Mutations in a minibinder against HmoA

The target is the heme-degrading monooxygenase HmoA from Bradyrhizobium.

Target sequence: MIDDNAREQRSGWRRNNTDRDFELYSGDGFQPASDIGSTEDCNMIGEVIVVGDLKLRENAALDEYNRLGERMYDIVSRLPGFLSVKSFKAEDGEELTLFRFASEEALEAWRNHPDHVKTMKRGHAEFYASGFLQICKVIREVGPFEHA

Starting binder sequence: MTLEEAKADAREDFYSEAAVALLLRSGDPEGRDLAFEYAYFILGSDSEFDYHMRDQGFTPEEREELKRMWREYRARMRAAQ

Folding the sequences together gives this model.
């Protein structure tokens, strides 16, 4: 559900409200990170990143796994507060997938979605050999930068 | 939400944090097993379990007892295959 859909370029790093945030971070003046972290406007602060590394069993039915991944992407990408998903493959073959959500509440809506729950149960029974997920919260952000 | 509604939803993989907390507080053995099943497949760790139970208002003592019971549940599931 994670890896193949995240490899499509349409699922790259994106922010739902990036142009407005970029405009506030003007090219004339760099705002110190402490000012960004101390503002009452926390649209950027509180974003959640999930770092996932779910390794498949050697005999996993890859076609079925990929089909479920496409379905899961279609669901998660339409939930309020979903920002992006992207997978990265290291030269040694290790693959990490990063989800970004606007808030913890948005992440929990995905985690508790019944089709996702059913798919995670199938993953443990049929597809995953091992893995981890790390739930991270953005406490400060510099950028995005944009040059002519 | 009633206990029987929460159990019926959980049997269909329909959960929320509030429903899981209700199942755990109920003292109902089936409800507890359904909540521990969710914890196993979706939460996945003692730290995630603790985080969500704290958010639902369980005390530190309650959370430690629930984690102990959840570890016992996981042991039973492994033994039963």

All structures and binding effects described here are computed predictions, and none has been measured.

1. In the starting design, our first baseline, Tyr51 on binder helix 4 hydrogen-bonds to the target's Glu104. What happens when Y51R offers that acid a positive charge?

Result: The variant comes out behind in the prediction. It has no reliably modelled position on the target, so its contacts are unknown. Perhaps flexible arginine cannot replace a hydroxyl held on a rigid ring.

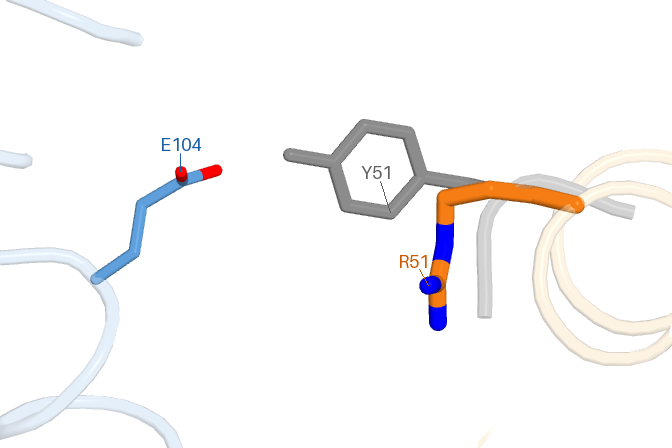
Y51R is shown beside target Glu104, with the old side chain gray, the new one orange and the target blue. Dashes in these pictures mark polar contacts in a single prediction; the text counts only contacts that most of the models share.

2. Glu48, also on binder helix 4, forms a salt bridge with target Arg111. What does E48Q do by keeping the shape and removing the charge?

Result: The prediction puts it far behind, with no dependable bound structure. An amide can still hydrogen-bond, so this baseline probably relies on the charge.

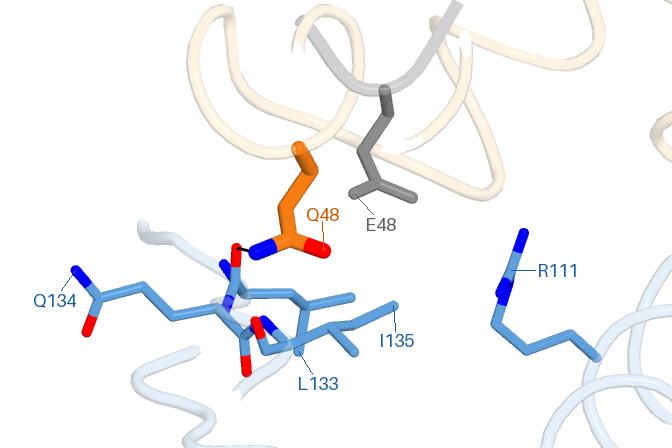
E48Q is shown with target Arg111, Leu133, Gln134 and Ile135.

3. Phe41 on binder helix 3 rests against the target's Lys121 and His124. How does a small, polar side chain fare here, in F41S?

Result: It comes out far behind, and its placement is uncertain. Serine is probably too small to cover the lysine's carbon chain and the histidine ring.

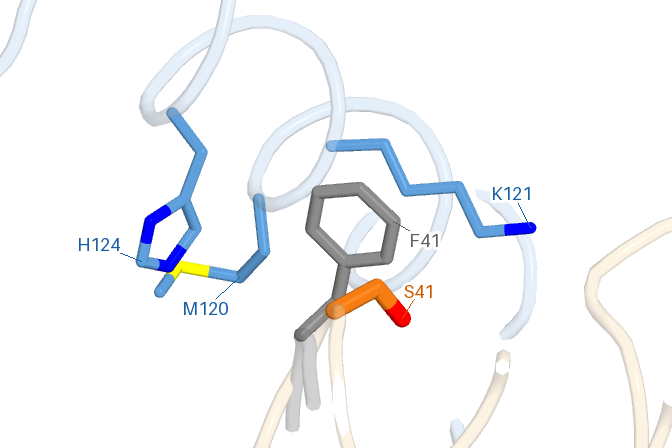
F41S is overlaid on the baseline pose beside target Met120, Lys121 and His124.

4. Glu17 on binder helix 2 lies near another negative charge, target Glu108. What follows when E17D shortens the side chain by one carbon?

Result: This variant lands far behind the baseline, without a trustworthy pose. Aspartate keeps the like charge, and the contacts do not explain the size of the drop.

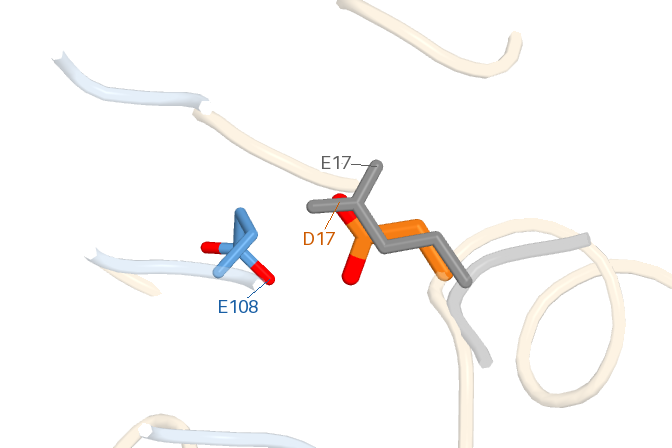
E17D is shown beside target Glu108.

5. Ile42 on binder helix 3 nestles among target Arg111, Val117 and Met120, with a backbone hydrogen bond to Arg111. How does this site respond to the larger side chain of I42W?

Result: Tryptophan falls far behind in the prediction, and no clear binding arrangement emerges. Its rigid double ring may be too bulky for the space.

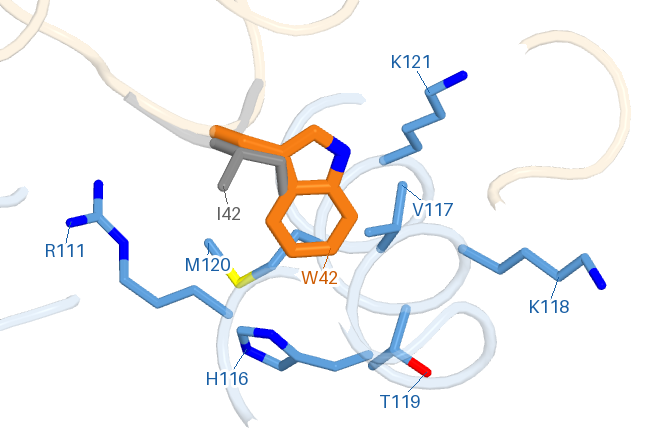
I42W is overlaid on the baseline pose among target residues including Arg111, Val117 and Met120.

6. Return to the salt bridge between binder Glu48 and target Arg111. What if E48D keeps the charge and shortens its reach?

Result: The variant comes out far behind and cannot be placed with confidence. Together with E48Q, this suggests that the present baseline needs both glutamate's charge and its length.

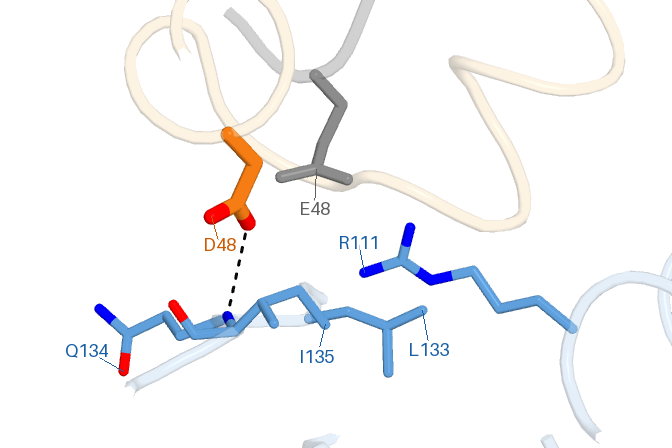
E48D is shown with target Arg111, Leu133, Gln134 and Ile135.

7. Glu12 on binder helix 1 only grazes target Lys118. What is the effect of a shorter, neutral side chain, as in E12T?

Result: The prediction leaves it far behind, with its pose unresolved. So light a contact hardly explains this, though threonine branches near the backbone and may unsettle the helix.

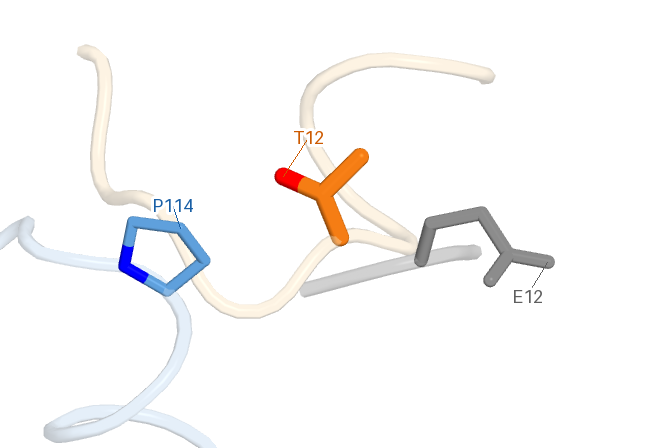
E12T is overlaid on the baseline pose near target Pro114.

8. His52 on binder helix 4 hydrogen-bonds to target Arg111. How does the nonpolar ring of H52F compare?

Result: It ends up far behind, with no reliable complex to inspect. Phenylalanine cannot make that bond, and its larger, oilier ring may also suit these charged surroundings poorly.

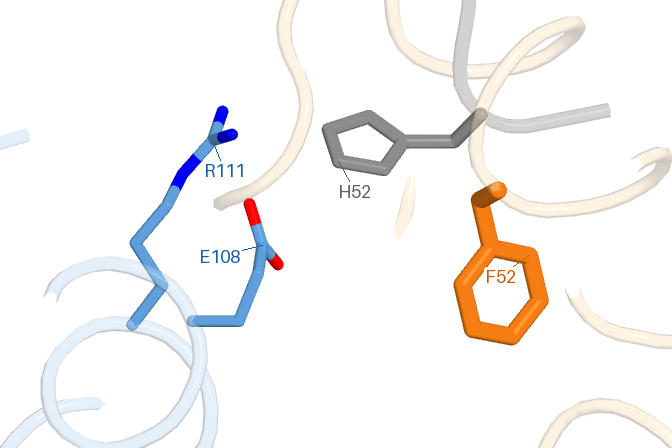
H52F is shown with target Glu108 and Arg111.

9. Asp13, in a binder loop, lies against target Val117, Lys118 and Lys121 and forms a salt bridge with Lys121. What happens when D13G removes the side chain?

Result: Glycine comes out behind in the prediction, and its docking is uncertain. Losing the charge pair and loosening the loop are both plausible costs.

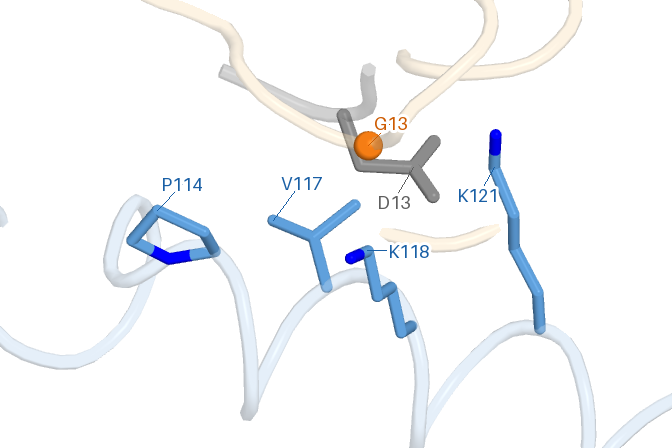
D13G is shown with target Pro114, Val117, Lys118 and Lys121.

10. Glu37 on binder helix 3 also touches target Lys121 and pairs with its charge. What does reversing the binder's charge with E37R do?

Result: The variant trails far behind and has no well-defined pose. The likely reason is that attraction to the lysine becomes repulsion.

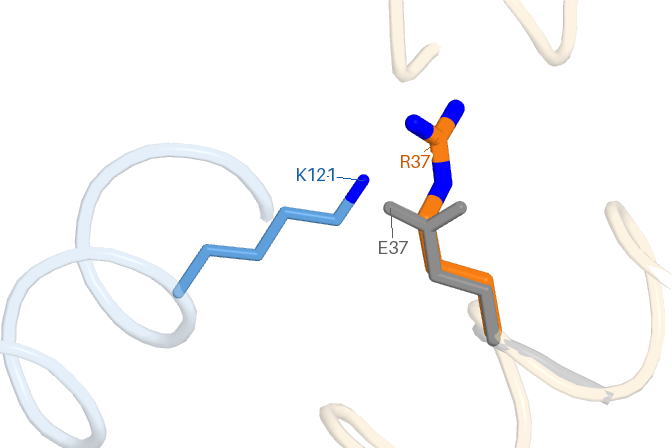
E37R is overlaid on the baseline pose beside target Lys121.

11. Binder Ile42 touches the target's positive Arg111 as well as its nonpolar Val117 and Met120. How does an acid fare among these neighbours, in I42D?

Result: It comes out far behind, with no dependable placement. Burying a carboxylate against valine and methionine probably costs more than pairing with arginine could repay.

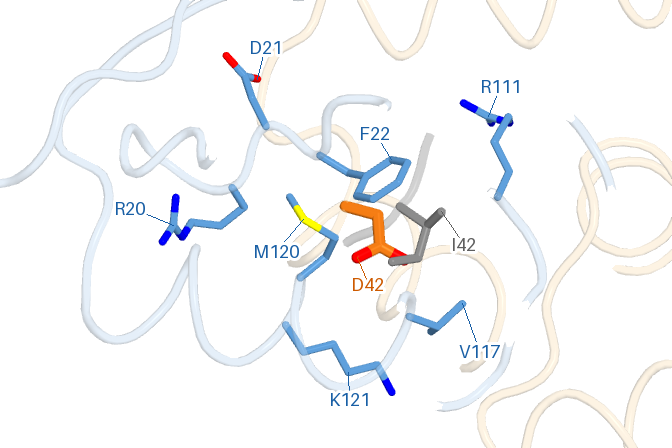
I42D is shown among target residues including Arg111, Val117, Met120 and Lys121.

12. Binder Glu17 still sits near the like charge of target Glu108. What if E17R makes the two opposite?

Result: Arginine, too, is far behind in the prediction, and its contacts cannot be read reliably. Charge pairing with Glu108 seems a poor guide to this position, perhaps because the same target surface also carries Arg111.

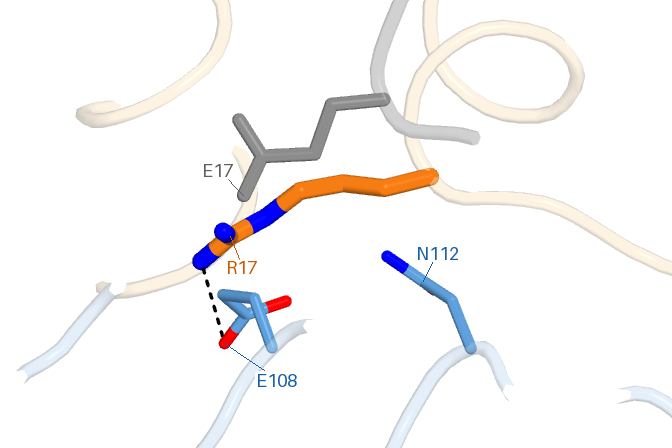
E17R is shown with target Glu108 and Asn112.

13. Consider again binder Phe41, against target Lys121 and His124. What happens when F41L keeps a hydrophobic side chain but removes the ring?

Result: Leucine comes out far behind, without a convincing pose, and the starting design remains the baseline. Alongside F41S, this suggests that the site prefers a broad, flat aromatic face.

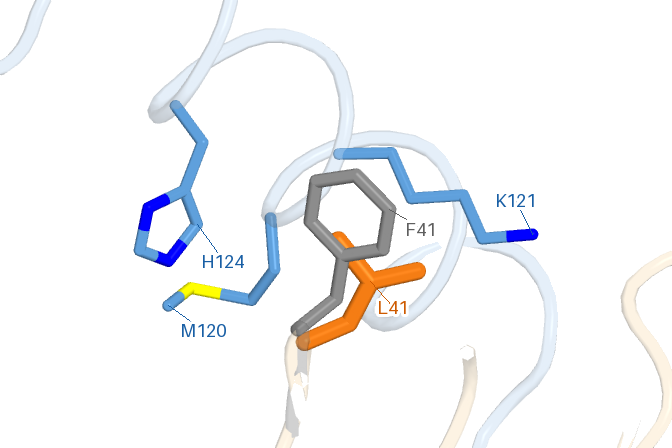
F41L is overlaid on the baseline pose beside target Met120, Lys121 and His124.

14. The same binder ring, Phe41, can take a hydroxyl at its tip. How does F41Y fare against target Lys121 and His124?

Result: The variant comes out ahead in the prediction and becomes the baseline. Tyr41 keeps both contacts. Elsewhere, target Lys118 gains a backbone hydrogen bond with binder Glu12 and a salt bridge with binder Asp13, while binder His52 loses its bond to target Arg111. The ring probably preserves the packing. The hydroxyl has no evident partner, so the benefit may come from these adjustments elsewhere.

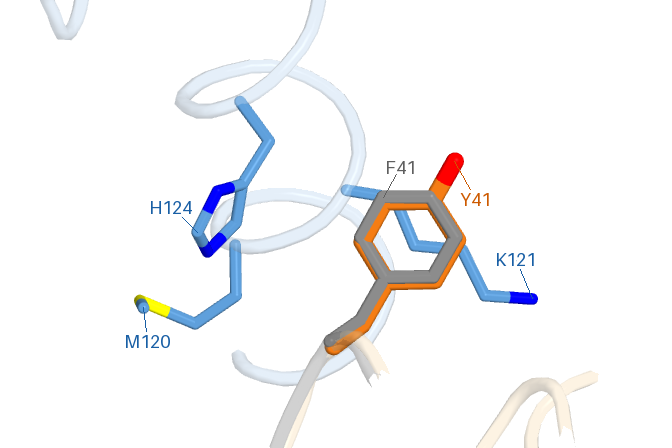
F41Y is shown with target Met120, Lys121 and His124.

15. With Tyr41 in place, binder Ile42 still contacts target Arg111, Val117 and Met120 and has its backbone bond to Arg111. What does the longer, unbranched side chain of I42M do?

Result: The prediction puts it ahead, and I42M joins F41Y in the baseline. The binder shifts, and Met42 touches the same residues plus target His116, though without the backbone bond. Target Arg111 gains a hydrogen bond with binder Tyr38 and loses its salt bridge with binder Glu48. Flexible, nonpolar methionine probably fills this site in a way that rigid tryptophan and charged aspartate cannot.

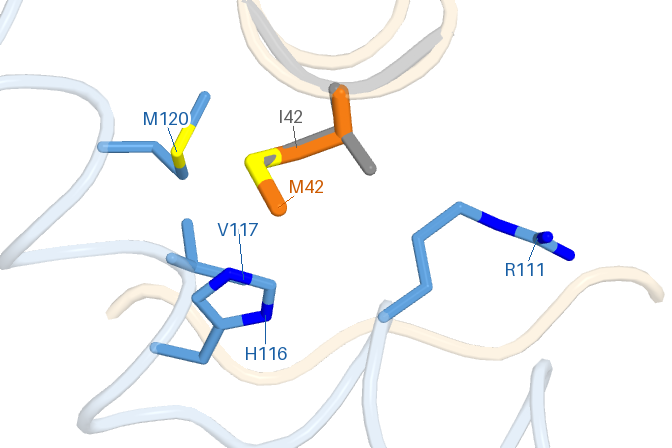
I42M is shown with target Arg111, His116, Val117 and Met120, with the old binder overlaid on the new pose.

16. In this baseline, Tyr15 in the binder's loop only brushes target Asn112 and Val117. What comes of the smaller, more polar ring in Y15H?

Result: It drops far behind, has no reliable pose and is set aside. The light contacts do not account for this, although tyrosine may help shape the loop.

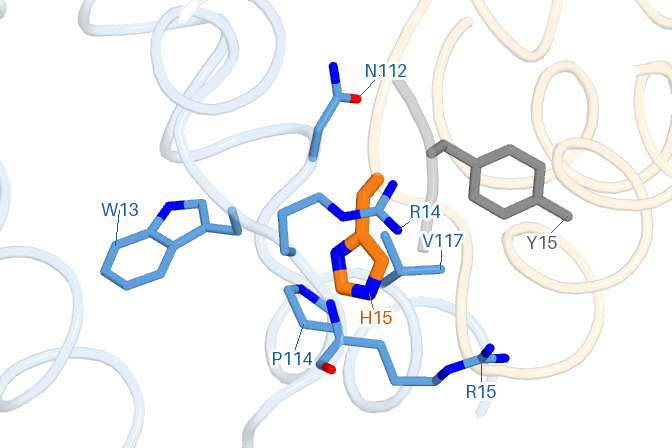
Y15H is overlaid on the baseline pose near target residues including Asn112, Pro114 and Val117.

17. Binder Tyr41 leans on target His124 and the positively charged Lys121. What if Y41D exchanges the ring for a negative charge?

Result: Aspartate comes out far behind, with its placement in doubt, so Tyr41 stays. As with serine and leucine, the likely cost is lost aromatic packing, for which a possible salt bridge seems no substitute.

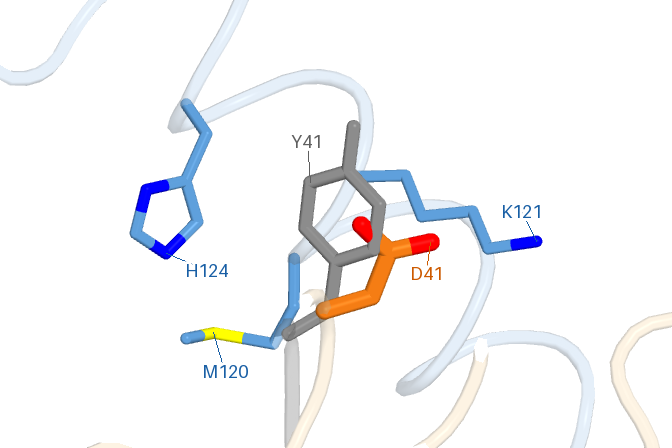
Y41D is overlaid on the baseline pose beside target Met120, Lys121 and His124.

18. In the baseline carrying F41Y+I42M, binder Glu17 touches target Glu108, despite their like charges, and forms a salt bridge with target Arg111. What does E17D do in this setting?

Result: This time it comes out ahead in the prediction and is kept. The pose shifts, and Asp17 retains those contacts while adding a hydrogen bond to target Asn112. The same mutation falls far behind in variant 4, so its value depends on the rest of the binder. F41Y+I42M probably positions helix 2 where the shorter acid can reach both Arg111 and Asn112.

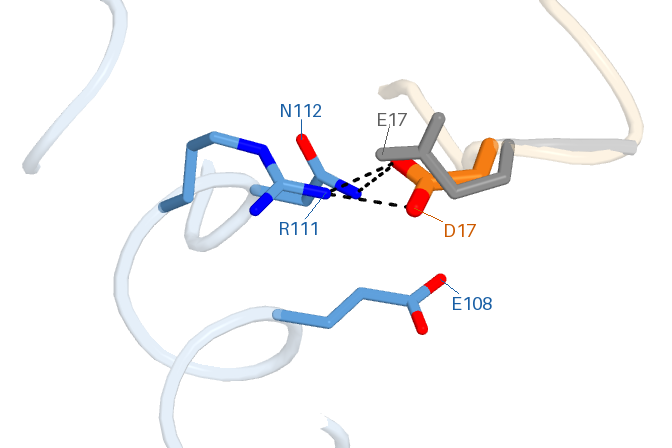
E17D is shown with target Glu108, Arg111 and Asn112.

The best design overall carries E17D+F41Y+I42M. It comes out far ahead of the starting design in the prediction, and its interface is modelled with confidence.

Final binder sequence: MTLEEAKADAREDFYSDAAVALLLRSGDPEGRDLAFEYAYYMLGSDSEFDYHMRDQGFTPEEREELKRMWREYRARMRAAQ

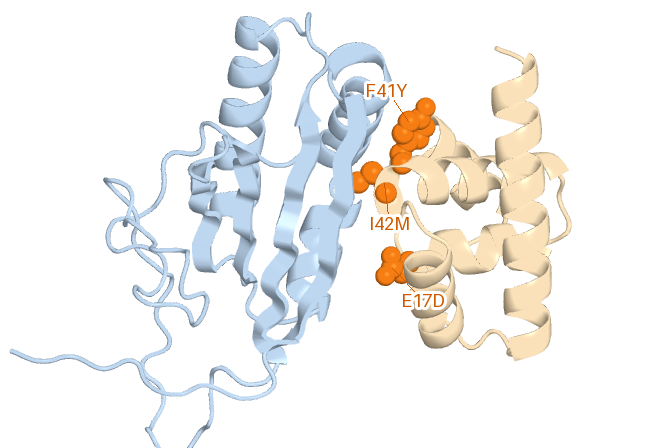
The whole final complex is shown with the target pale blue, the binder pale orange and the side chains of E17D+F41Y+I42M as orange spheres.

What, then, does this largely helical patch of HmoA want from a binder? On binder helix 3, the predictions favor an aromatic ring at position 41 against target Lys121 and His124, with tyrosine the best of those tried. Beside it, they favor flexible, nonpolar methionine at 42, among target Arg111, His116, Val117 and Met120.

Around that centre, they favor acids at binder positions 13 and 37 to pair with target Lys121 and, once Tyr41 and Met42 are present, aspartate at 17 for target Arg111 and Asn112. Binder Tyr51 bonds to target Glu104 and is preferred over arginine. Binder Phe14 rests on target Pro114, and binder Tyr38 bonds to target Arg111 and Asn112, but no variant tests either one.

The predictions argue against losing the ring at binder position 41, placing tryptophan or an acid at 42, putting arginine at 17 or 37, or stripping the side chain from 13. They also favor keeping binder Glu12 and Tyr15, however light their contacts look. Binder Glu48 and His52 resist the substitutions tried in the starting design, yet their bonds to target Arg111 disappear in variants that come out ahead, so each contact is best judged within the design that carries it.